Client: The target is dynein light chain from Eucestoda: MNRKDSGSDSDSGMKVNVRSSDMPEAQQKEAAKVIAEALSIHTKETQVAKTIKSHFDEKYGRAWHCIVGKHFAGYVTHEQNTFMHAHIGNVSVMLFKTSS

The starting antibody Fv, numbered sequentially along each chain: VH: EVQLVESGGGLVQPGGSLRLSCAASGFTFSDYSMHWVRQAPGKGLEWVASIKPSNGNTYYADSVKGRFTISADTSKNTAYLQMNSLRAEDTAVYYCARDTIFYILLYWGQGTLVTVSS VL: DIQMTQSPSSLSASVGDRVTITCRASQSIGDRLAWYQQKPGKAPKLLIYSADILMSGVPSRFSGSRSGTDFTLTISSLQPEDFATYYCQQYSTRIYTFGQGTKVEIK

Modelled complex:
Amino acid sequence: MNRKDSGSDSDSGMKVNVRSSDMPEAQQKEAAKVIAEALSIHTKETQVAKTIKSHFDEKYGRAWHCIVGKHFAGYVTHEQNTFMHAHIGNVSVMLFKTSS
Amino acid sequence: EVQLVESGGGLVQPGGSLRLSCAASGFTFSDYSMHWVRQAPGKGLEWVASIKPSNGNTYYADSVKGRFTISADTSKNTAYLQMNSLRAEDTAVYYCARDTIFYILLYWGQGTLVTVSS
Amino acid sequence: DIQMTQSPSSLSASVGDRVTITCRASQSIGDRLAWYQQKPGKAPKLLIYSADILMSGVPSRFSGSRSGTDFTLTISSLQPEDFATYYCQQYSTRIYTFGQGTKVEIK
Repeated sequence: MNRKDSGSDSDSGMKVNVRSSDMPEAQQKEAAKVIAEALSIHTKETQVAKTIKSHFDEKYGRAWHCIVGKHFAGYVTHEQNTFMHAHIGNVSVMLFKTSS
Repeated sequence: EVQLVESGGGLVQPGGSLRLSCAASGFTFSDYSMHWVRQAPGKGLEWVASIKPSNGNTYYADSVKGRFTISADTSKNTAYLQMNSLRAEDTAVYYCARDTIFYILLYWGQGTLVTVSS
Repeated sequence: DIQMTQSPSSLSASVGDRVTITCRASQSIGDRLAWYQQKPGKAPKLLIYSADILMSGVPSRFSGSRSGTDFTLTISSLQPEDFATYYCQQYSTRIYTFGQGTKVEIK
């Protein structure tokens, strides 16, 4: 049962497509898992964003920011190696850190 | 769909032993910690133990250290709680629960009753 | 171990009342506090985690807040289905602990 594909690809239908990132590959995989799980347990985009940001703040220190929506553009300044923009179905998530 | 099914509860005398099982399905078993939480009749919830199957790390409540052992068999997607030197105060419904990436106990089984009585 | 002191141990209220349950941690736990609802004969149900993040499917009349080591669960307008026992639980360490519970009875 423990085939290679488990983990970051969350099950049934939650494929996270990384569109742009400067995160190390291990951190991209972690962020993808966190995003997928947040979307699986929350339906409101504000709660999805809050739970993702809160997780990263606790694990890596403040200040993380998360934007969740179906259609948006963003252009942000962020700390090196902390940015990820991903699509999951029709939802986009942008995650990054700034200095606190 | 995440499912957790406990089994192995029953009547046992003080000083006896019993092994509980929690059969898990619907998720990659090694990715999450498995927990046991118990509730004595008419009383509150008490966390008992946890294991992360991917690295084998275990943690125990002080009330059960040295008497209970949590383990996991990833080939069977099953967590176990070996309970030795049982006491009357161990009488409880034992729940199996799985955490999330956010470390919360989101998924729970139905519970299995352990009665420790002469 | 981190002790969670929950109050009150029980309360009675009428449908429509605002109900407040508090929980105090014996040391700092940050926001790592969850609230559970349990009905007789059932496993606990997670309502809130990270002090104030509401789980999907939980009615918006439930909310959580934190002030230092004091945490509050609020039901803004009590409904008949809210008759249950509520528990706080800290997860700031690998050793989880629950409060002793608050039984909410509909008057």

Consultant: All structures and binding outcomes here are computational predictions, and none has been measured.

Client: Is VH Asp31Glu + VH Asp99Ser a gain, a loss or neutral for binding?

Consultant: A predicted loss. Neither aspartate, in CDR-H1 and CDR-H3 respectively, has a steady target contact, yet the mutant cannot be placed confidently. The contacts don't explain this, and neither mutation can be blamed alone. The starting design remains the parent.

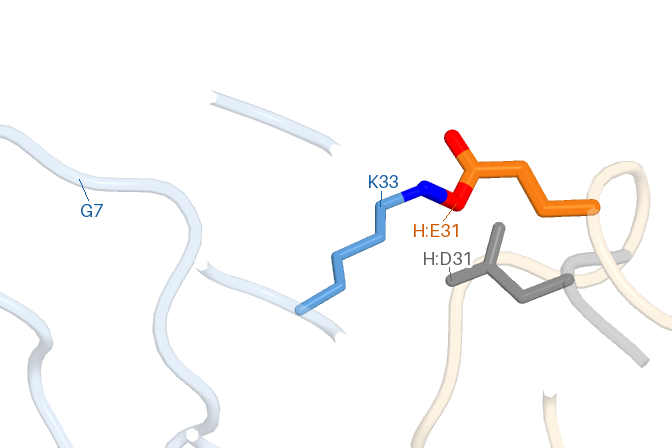
VH Asp31Glu near target Gly7 and Lys33, with the old side chain gray, the new one orange and target residues blue. In every panel, a dashed line is a polar contact in that particular model; the discussion ignores those that don't recur across predictions.

Client: Does VL Ile53Val make a better or a worse binder?

Consultant: A worse one, by prediction. In CDR-L2, the isoleucine rests against target Lys50 and Thr51, both helical residues. Valine is one carbon shorter, and the model no longer finds a reliable pose, so that extra reach may matter.

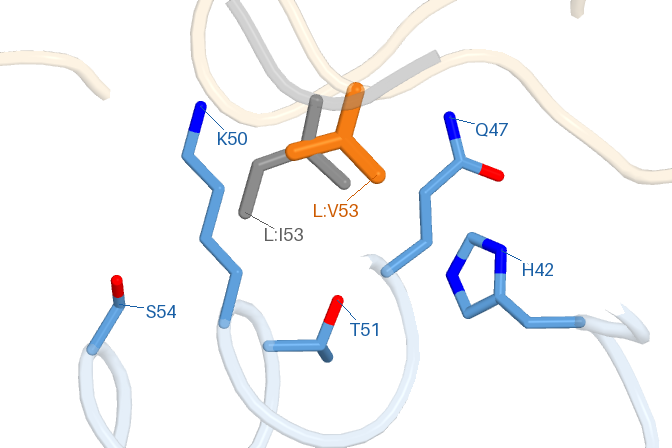
VL Ile53Val with target Gln47, Lys50, Thr51 and Ser54.

Client: If I introduce VH Thr28Asn + VH Tyr103His, does binding go down?

Consultant: No, it is predicted to go up. VH position 28, in CDR-H1, has no stable contact before or after. In CDR-H3, the tyrosine only grazes target His55, and histidine gives up even that. The contacts leave the gain unexplained, but this mutant becomes the parent.

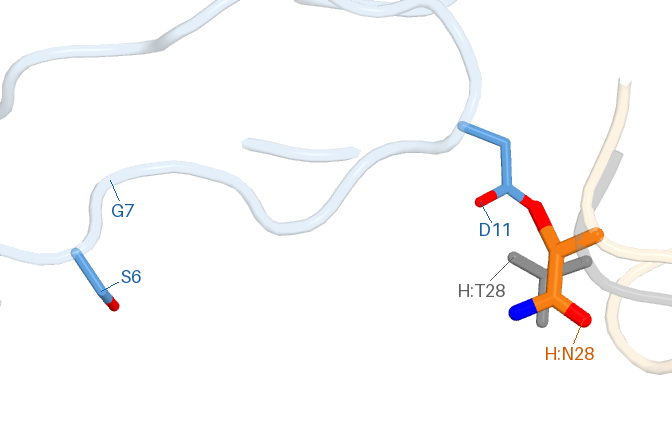
VH Thr28Asn with target Ser6, Gly7 and Asp11.

Client: I'm thinking about VH Phe102Tyr + VL Ser56Asn. Worth it?

Consultant: Probably not; predicted binding falls sharply. VH Phe102 in CDR-H3 lies against target Val34, Glu37, Ala38, Ile41, Thr51 and His55, while VL Ser56 in CDR-L2 hydrogen-bonds to target Thr43. The mutant has no dependable pose. Burying a hydroxyl in that largely nonpolar patch could be costly, though the asparagine may also contribute.

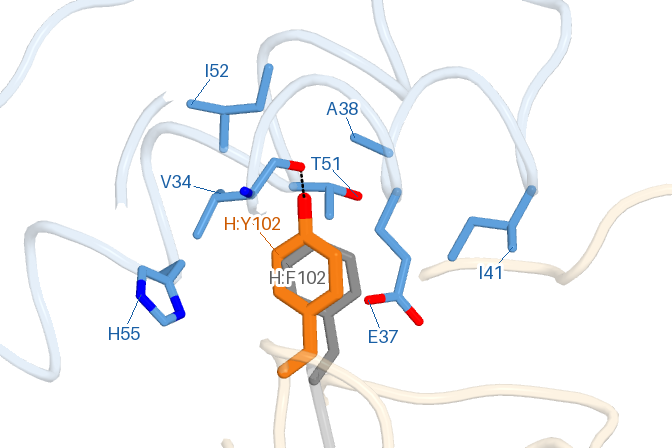
VH Phe102Tyr among target Val34, Glu37, Ala38, Ile41, Thr51 and His55.

Client: How would you label VH Asn28Thr + VL Thr93Ser?

Consultant: Neutral, as modelled. Neither VH position 28 nor VL position 93, in CDR-L3, holds a steady contact with either side chain, which may be why these small polar swaps are tolerated. The parent stays.

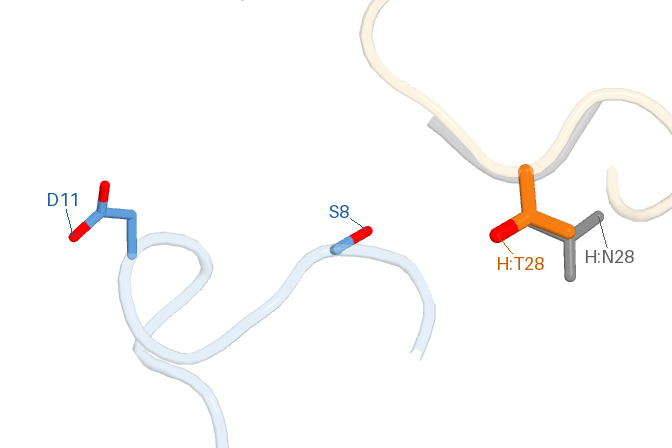
VH Asn28Thr with target Ser8 and Asp11.

Client: Is the binder better or worse with VH Leu105Ile?

Consultant: Much worse, in the prediction, with no confident placement. This CDR-H3 leucine has no stable target contact to lose. Isoleucine branches closer to the backbone, so my inference is that it disturbs the loop carrying VH Phe102.

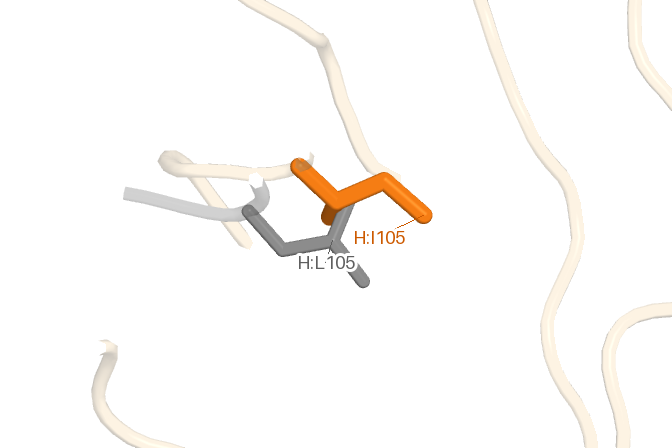
VH Leu105Ile, with no target residue close enough to draw.

Client: Does binding drop with VH Asp31Glu + VL Asp31Ser?

Consultant: No, it is expected to rise, and this is the new parent. Neither aspartate has a steady contact. The longer VH glutamate just reaches target Lys33, an opposite charge, while the serine in CDR-L1 removes a negative charge without gaining a partner. Either could help. VH Asp31Glu also appears in the first mutant, so its company seems to matter.

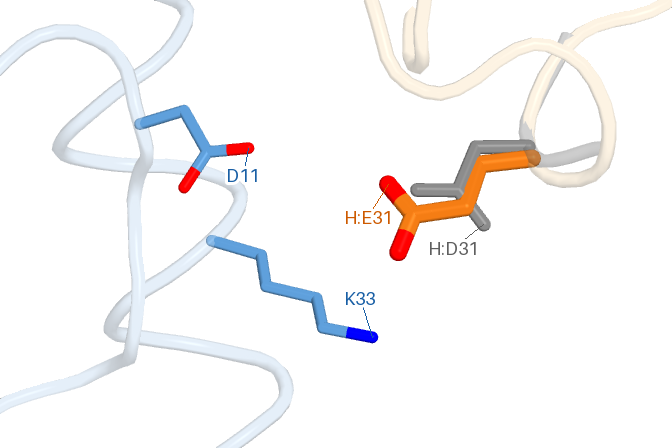
VH Asp31Glu with target Asp11 and Lys33.

Client: Would VH Glu31Tyr be worth making?

Consultant: Probably not; binding is predicted to fall. Tyrosine keeps a faint contact with target Lys33 and brushes target Asp9, but the ring settles against neither. Losing the negative charge near the lysine is a plausible cost.

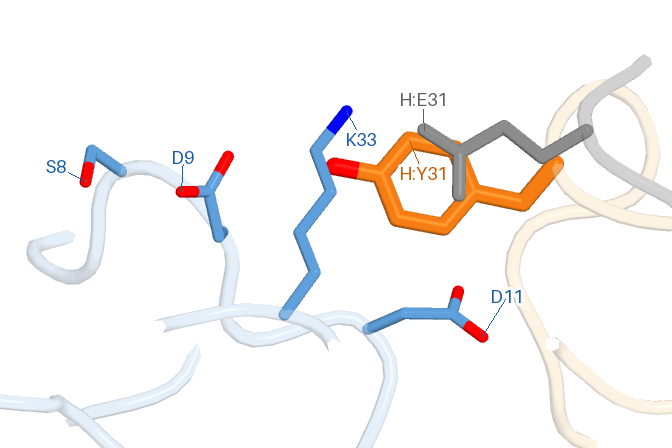
VH Glu31Tyr with target Ser8, Asp9, Asp11 and Lys33.

Client: Gain, loss or neutral for VH Glu31Asp + VH Ile101Val?

Consultant: Predicted neutral, so the parent is unchanged. Aspartate still skims target Lys33. In CDR-H3, valine keeps the isoleucine's packing against target Lys33, Val34 and Glu37, and its backbone hydrogen bond to that glutamate. Both shorter side chains appear to do the same jobs.

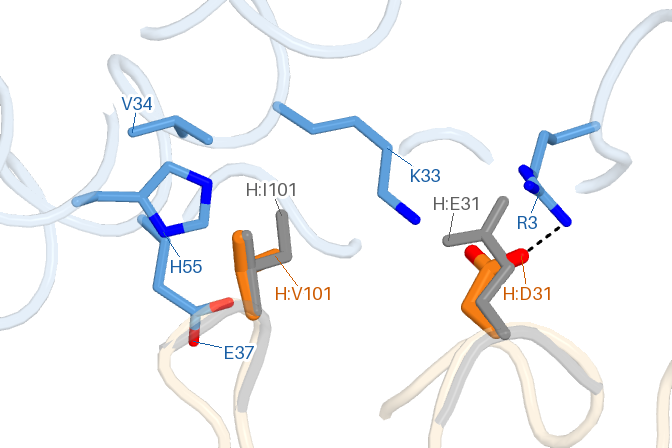
VH Ile101Val and VH Glu31Asp near target Lys33, Val34 and Glu37, with the old binder laid onto the new pose.

Client: Does VL Ile53Asp + VL Ser56Asp improve the binder or worsen it?

Consultant: It worsens predicted binding. VL Asp53 still lies against target Lys50 and adds a salt bridge to it. VL Asp56 keeps the serine's hydrogen bond to target Thr43, adds one to that residue's backbone and meets target His42. However, VH Tyr32 loses its hydrogen bond to target Glu37. The new polar contacts may not repay that loss and the cost of stripping water from the carboxylates.

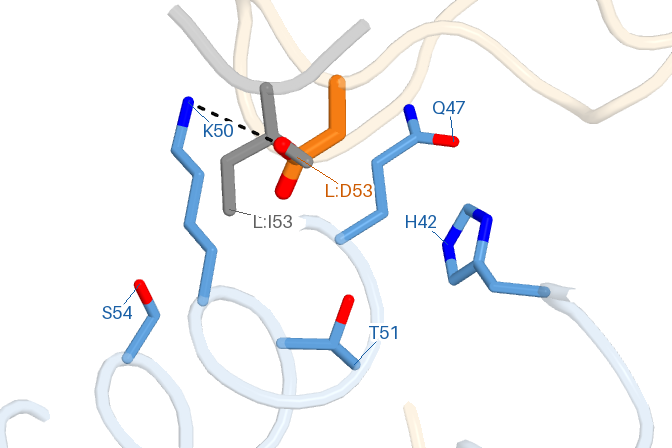
VL Ile53Asp with target His42, Gln47, Lys50, Thr51 and Ser54.

Client: If I put in VL Ile53Tyr, does binding go down?

Consultant: Yes, the predicted drop is large. Tyrosine extends the packing from target Lys50 to Thr51 and hydrogen-bonds to target Ser54, while VL Ser56 gains a backbone bond to target Ile41. But VL Tyr49 stops packing against target Thr51, and the VH Tyr32 bond to target Glu37 is lost. The ring may crowd its neighbours; isoleucine seems the best fit of those tried.

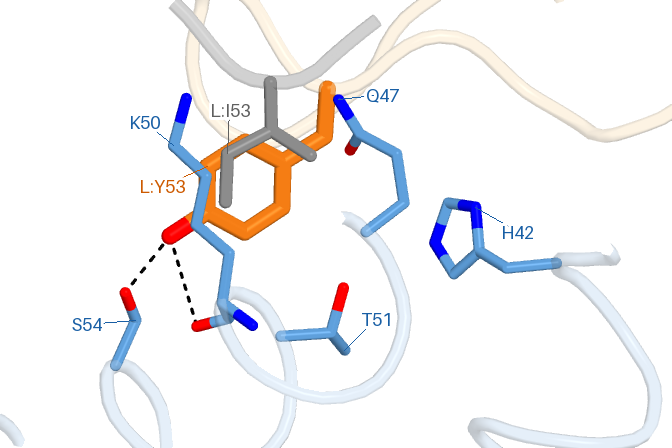
VL Ile53Tyr with target Lys50, Thr51 and Ser54.

Client: Is VH Thr100Ser + VL Arg32Tyr + VL Tyr49Lys + VL Asp52Lys worth a try?

Consultant: Probably not; predicted binding is far weaker and the pose is uncertain. VH Thr100 only brushes target Glu37, but VL Arg32 forms a salt bridge with target Glu58, and VL Asp52 forms one with target Lys50. VL Tyr49, a framework residue, packs against and hydrogen-bonds to target His42 and Thr51. Replacing them all, with a like charge now facing the target lysine, probably removes too much, though no single culprit stands out.

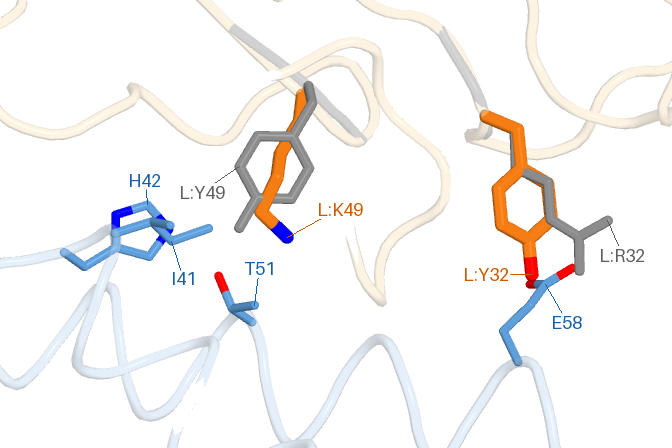
VL Tyr49Lys and VL Arg32Tyr near target His42, Thr51 and Glu58, with the mutant laid onto the parent's pose.

Client: What label does VH Ile101Ala get?

Consultant: A predicted gain, making it the parent. Alanine still meets target Lys33 and Val34 and keeps the backbone bond to target Glu37, though it no longer packs against that residue. VL Ser50 gains a hydrogen bond to target Ser54. Meanwhile, VH Tyr32 loses its bond to target Glu37, and VH Phe102 and VL Tyr49 stop packing against target Val34 and His42, respectively. Perhaps a methyl group lets the Fv settle more comfortably.

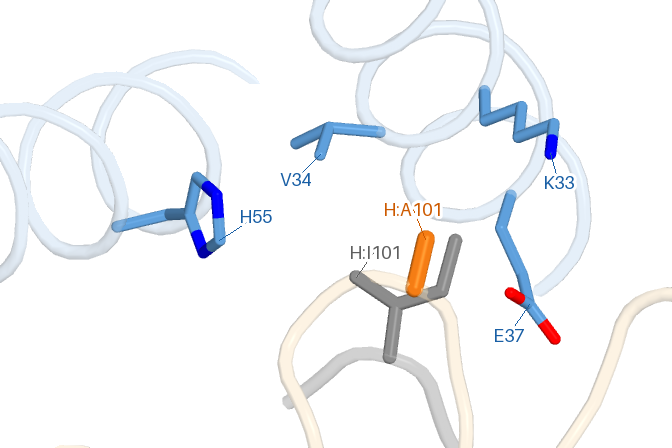
VH Ile101Ala with target Lys33, Val34, Glu37 and His55.

Client: Better or worse with VH His103Tyr?

Consultant: Better, as predicted, and it carries forward. Histidine only grazes target His55, whereas tyrosine packs against it and hydrogen-bonds to target Lys59. This restores the starting residue, which made little contact then, so the intervening mutations may have positioned it to use both ring and hydroxyl.

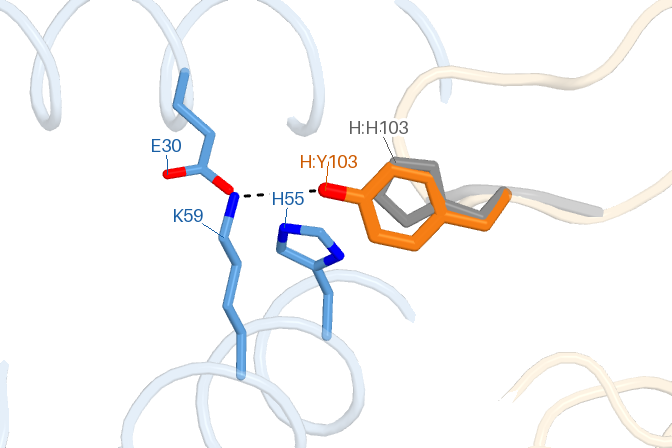
VH His103Tyr with target Glu30, His55 and Lys59.

Client: Does binding fall with VH Thr100Val + VH Tyr103Thr + VL Ser31Pro + VL Ser56Gly?

Consultant: Yes, steeply in the model, and no reliable pose remains. In the parent, VH Thr100 rests on target Glu37, VL Ser31 makes a backbone hydrogen bond to target Glu58, and VL Ser56 skims target Ile41 and His42. Proline restricts the backbone and lacks an amide hydrogen, and threonine is probably too short to replace VH Tyr103 at target His55 and Lys59. Any of the mutations could contribute.

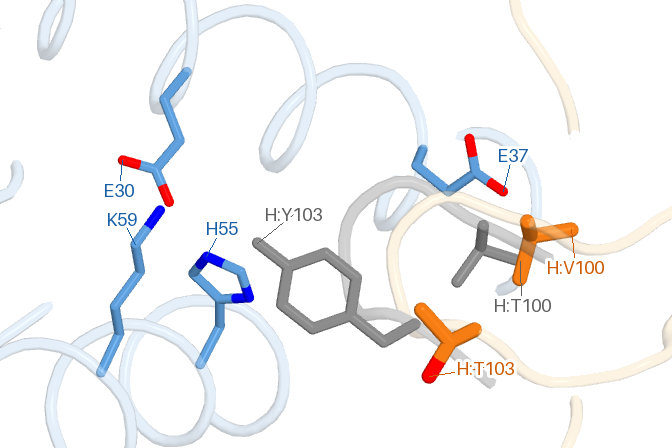
VH Tyr103Thr and VH Thr100Val with target Glu30, Glu37, His55 and Lys59.

Client: I'm considering VH Ser33Thr + VH Asp99Ser + VL Thr93Ser + VL Arg94Tyr. Worth it?

Consultant: Probably, yes. A gain is predicted, and this becomes the parent. None of these CDR positions contacts the target steadily, before or after. VH Phe102 regains target Val34, while VH Tyr32 stops packing against target Glu37. An indirect effect on loop shape is possible, but no single mutation earns the credit.

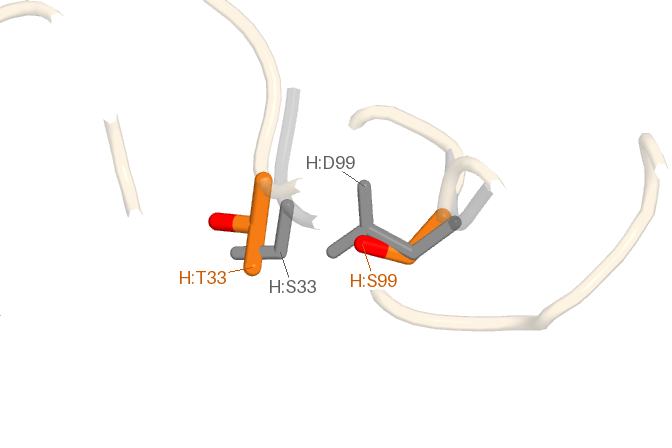
VH Ser33Thr and VH Asp99Ser, with no target residue near enough to draw.

Client: Is VL Ser31Thr a gain, a loss or neutral?

Consultant: Neutral, by prediction. Threonine keeps the backbone hydrogen bond to target Glu58 and adds a side-chain bond to it. That bond may simply replace one with water. The parent keeps its serine.

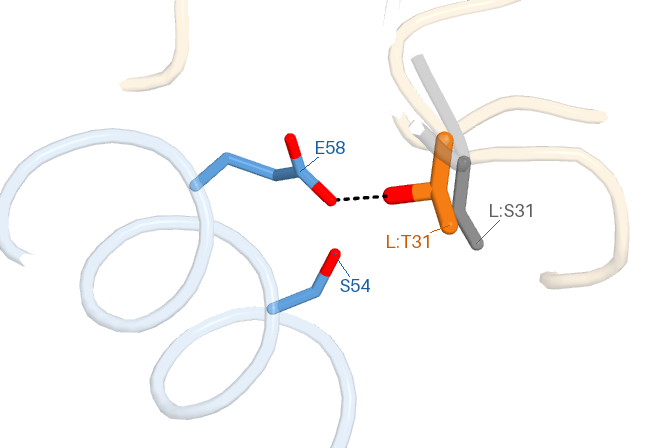
VL Ser31Thr with target Ser54 and Glu58.

Client: Does VH Glu31Asp + VH Ala101Val + VL Ser31Asp + VL Ser93Thr give a better or a worse binder?

Consultant: A far worse one is predicted, and the pose shifts. The salt bridge from VH position 31 moves from target Lys33 to Lys50, and VH position 101 leaves target Lys33, Val34 and Glu37 for Thr51 and Ser54. VL Asp31 pairs with target Lys33 in place of the serine's bond to Glu58, while VL position 93 stays uninvolved. VH Tyr103 loses target His55 and Lys59, and VH Leu106 loses target Ile41. Similar VH changes are tolerated in an earlier mutant, so I suspect repulsion between VL Asp31 and target Glu58, though this is not isolated.

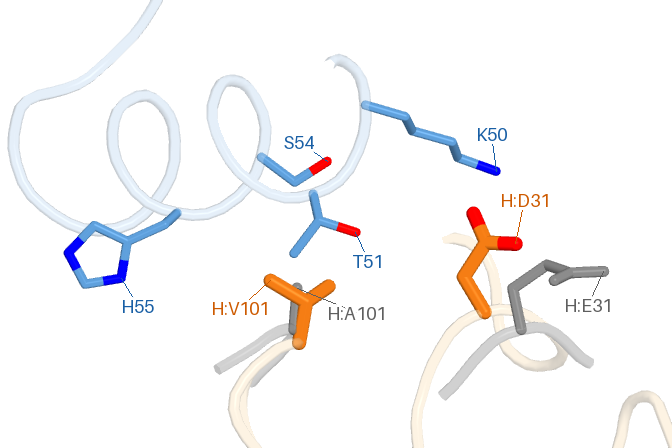
VH Ala101Val and VH Glu31Asp near target Lys50, Thr51 and Ser54, with the old binder laid onto the new pose.

Client: Which design is best overall?

Consultant: The current parent, with a confident modelled interface and far better predicted binding than the start. It carries VH Thr28Asn + Asp31Glu + Ser33Thr + Asp99Ser + Ile101Ala and VL Asp31Ser + Thr93Ser + Arg94Tyr: VH: EVQLVESGGGLVQPGGSLRLSCAASGFNFSEYTMHWVRQAPGKGLEWVASIKPSNGNTYYADSVKGRFTISADTSKNTAYLQMNSLRAEDTAVYYCARSTAFYILLYWGQGTLVTVSS VL: DIQMTQSPSSLSASVGDRVTITCRASQSIGSRLAWYQQKPGKAPKLLIYSADILMSGVPSRFSGSRSGTDFTLTISSLQPEDFATYYCQQYSSYIYTFGQGTKVEIK

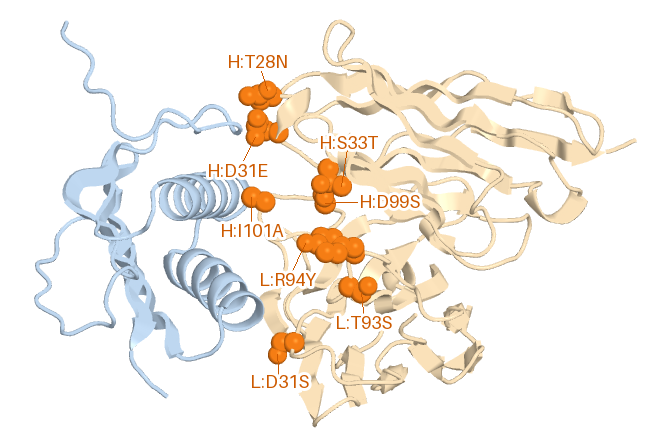
The final complex, with the target pale blue, the binder pale orange and side chains that differ from the start as orange spheres.

Client: So what does this target want from a binder?

Consultant: The predictions favor a CDR-H3 fitted to its helical surface: small VH Ala101 beside target Lys33 and Val34, nonpolar VH Phe102 across the patch from target Val34 to His55, and VH Tyr103 reaching target His55 and Lys59. Around these, they favor complementary charges, with VH Glu31 at target Lys33 and VH Arg98 at target Glu37.

On VL, they favor serine or threonine at position 31 and Arg32 beside target Glu58, Tyr49 bonding to target His42 and Thr51, Ser50 bonding to target Ser54, and medium-sized, nonpolar Ile53 against target Lys50.

They argue against shortening or enlarging VL Ile53, putting tyrosine at VH position 31 and replacing VH Leu105 with isoleucine. Less certainly, since these come from combined mutations, they disfavor a hydroxyl on VH Phe102, an acid at VL position 31 and replacing the VL contacts wholesale. Here, extra contacts alone are a poor guide to predicted binding.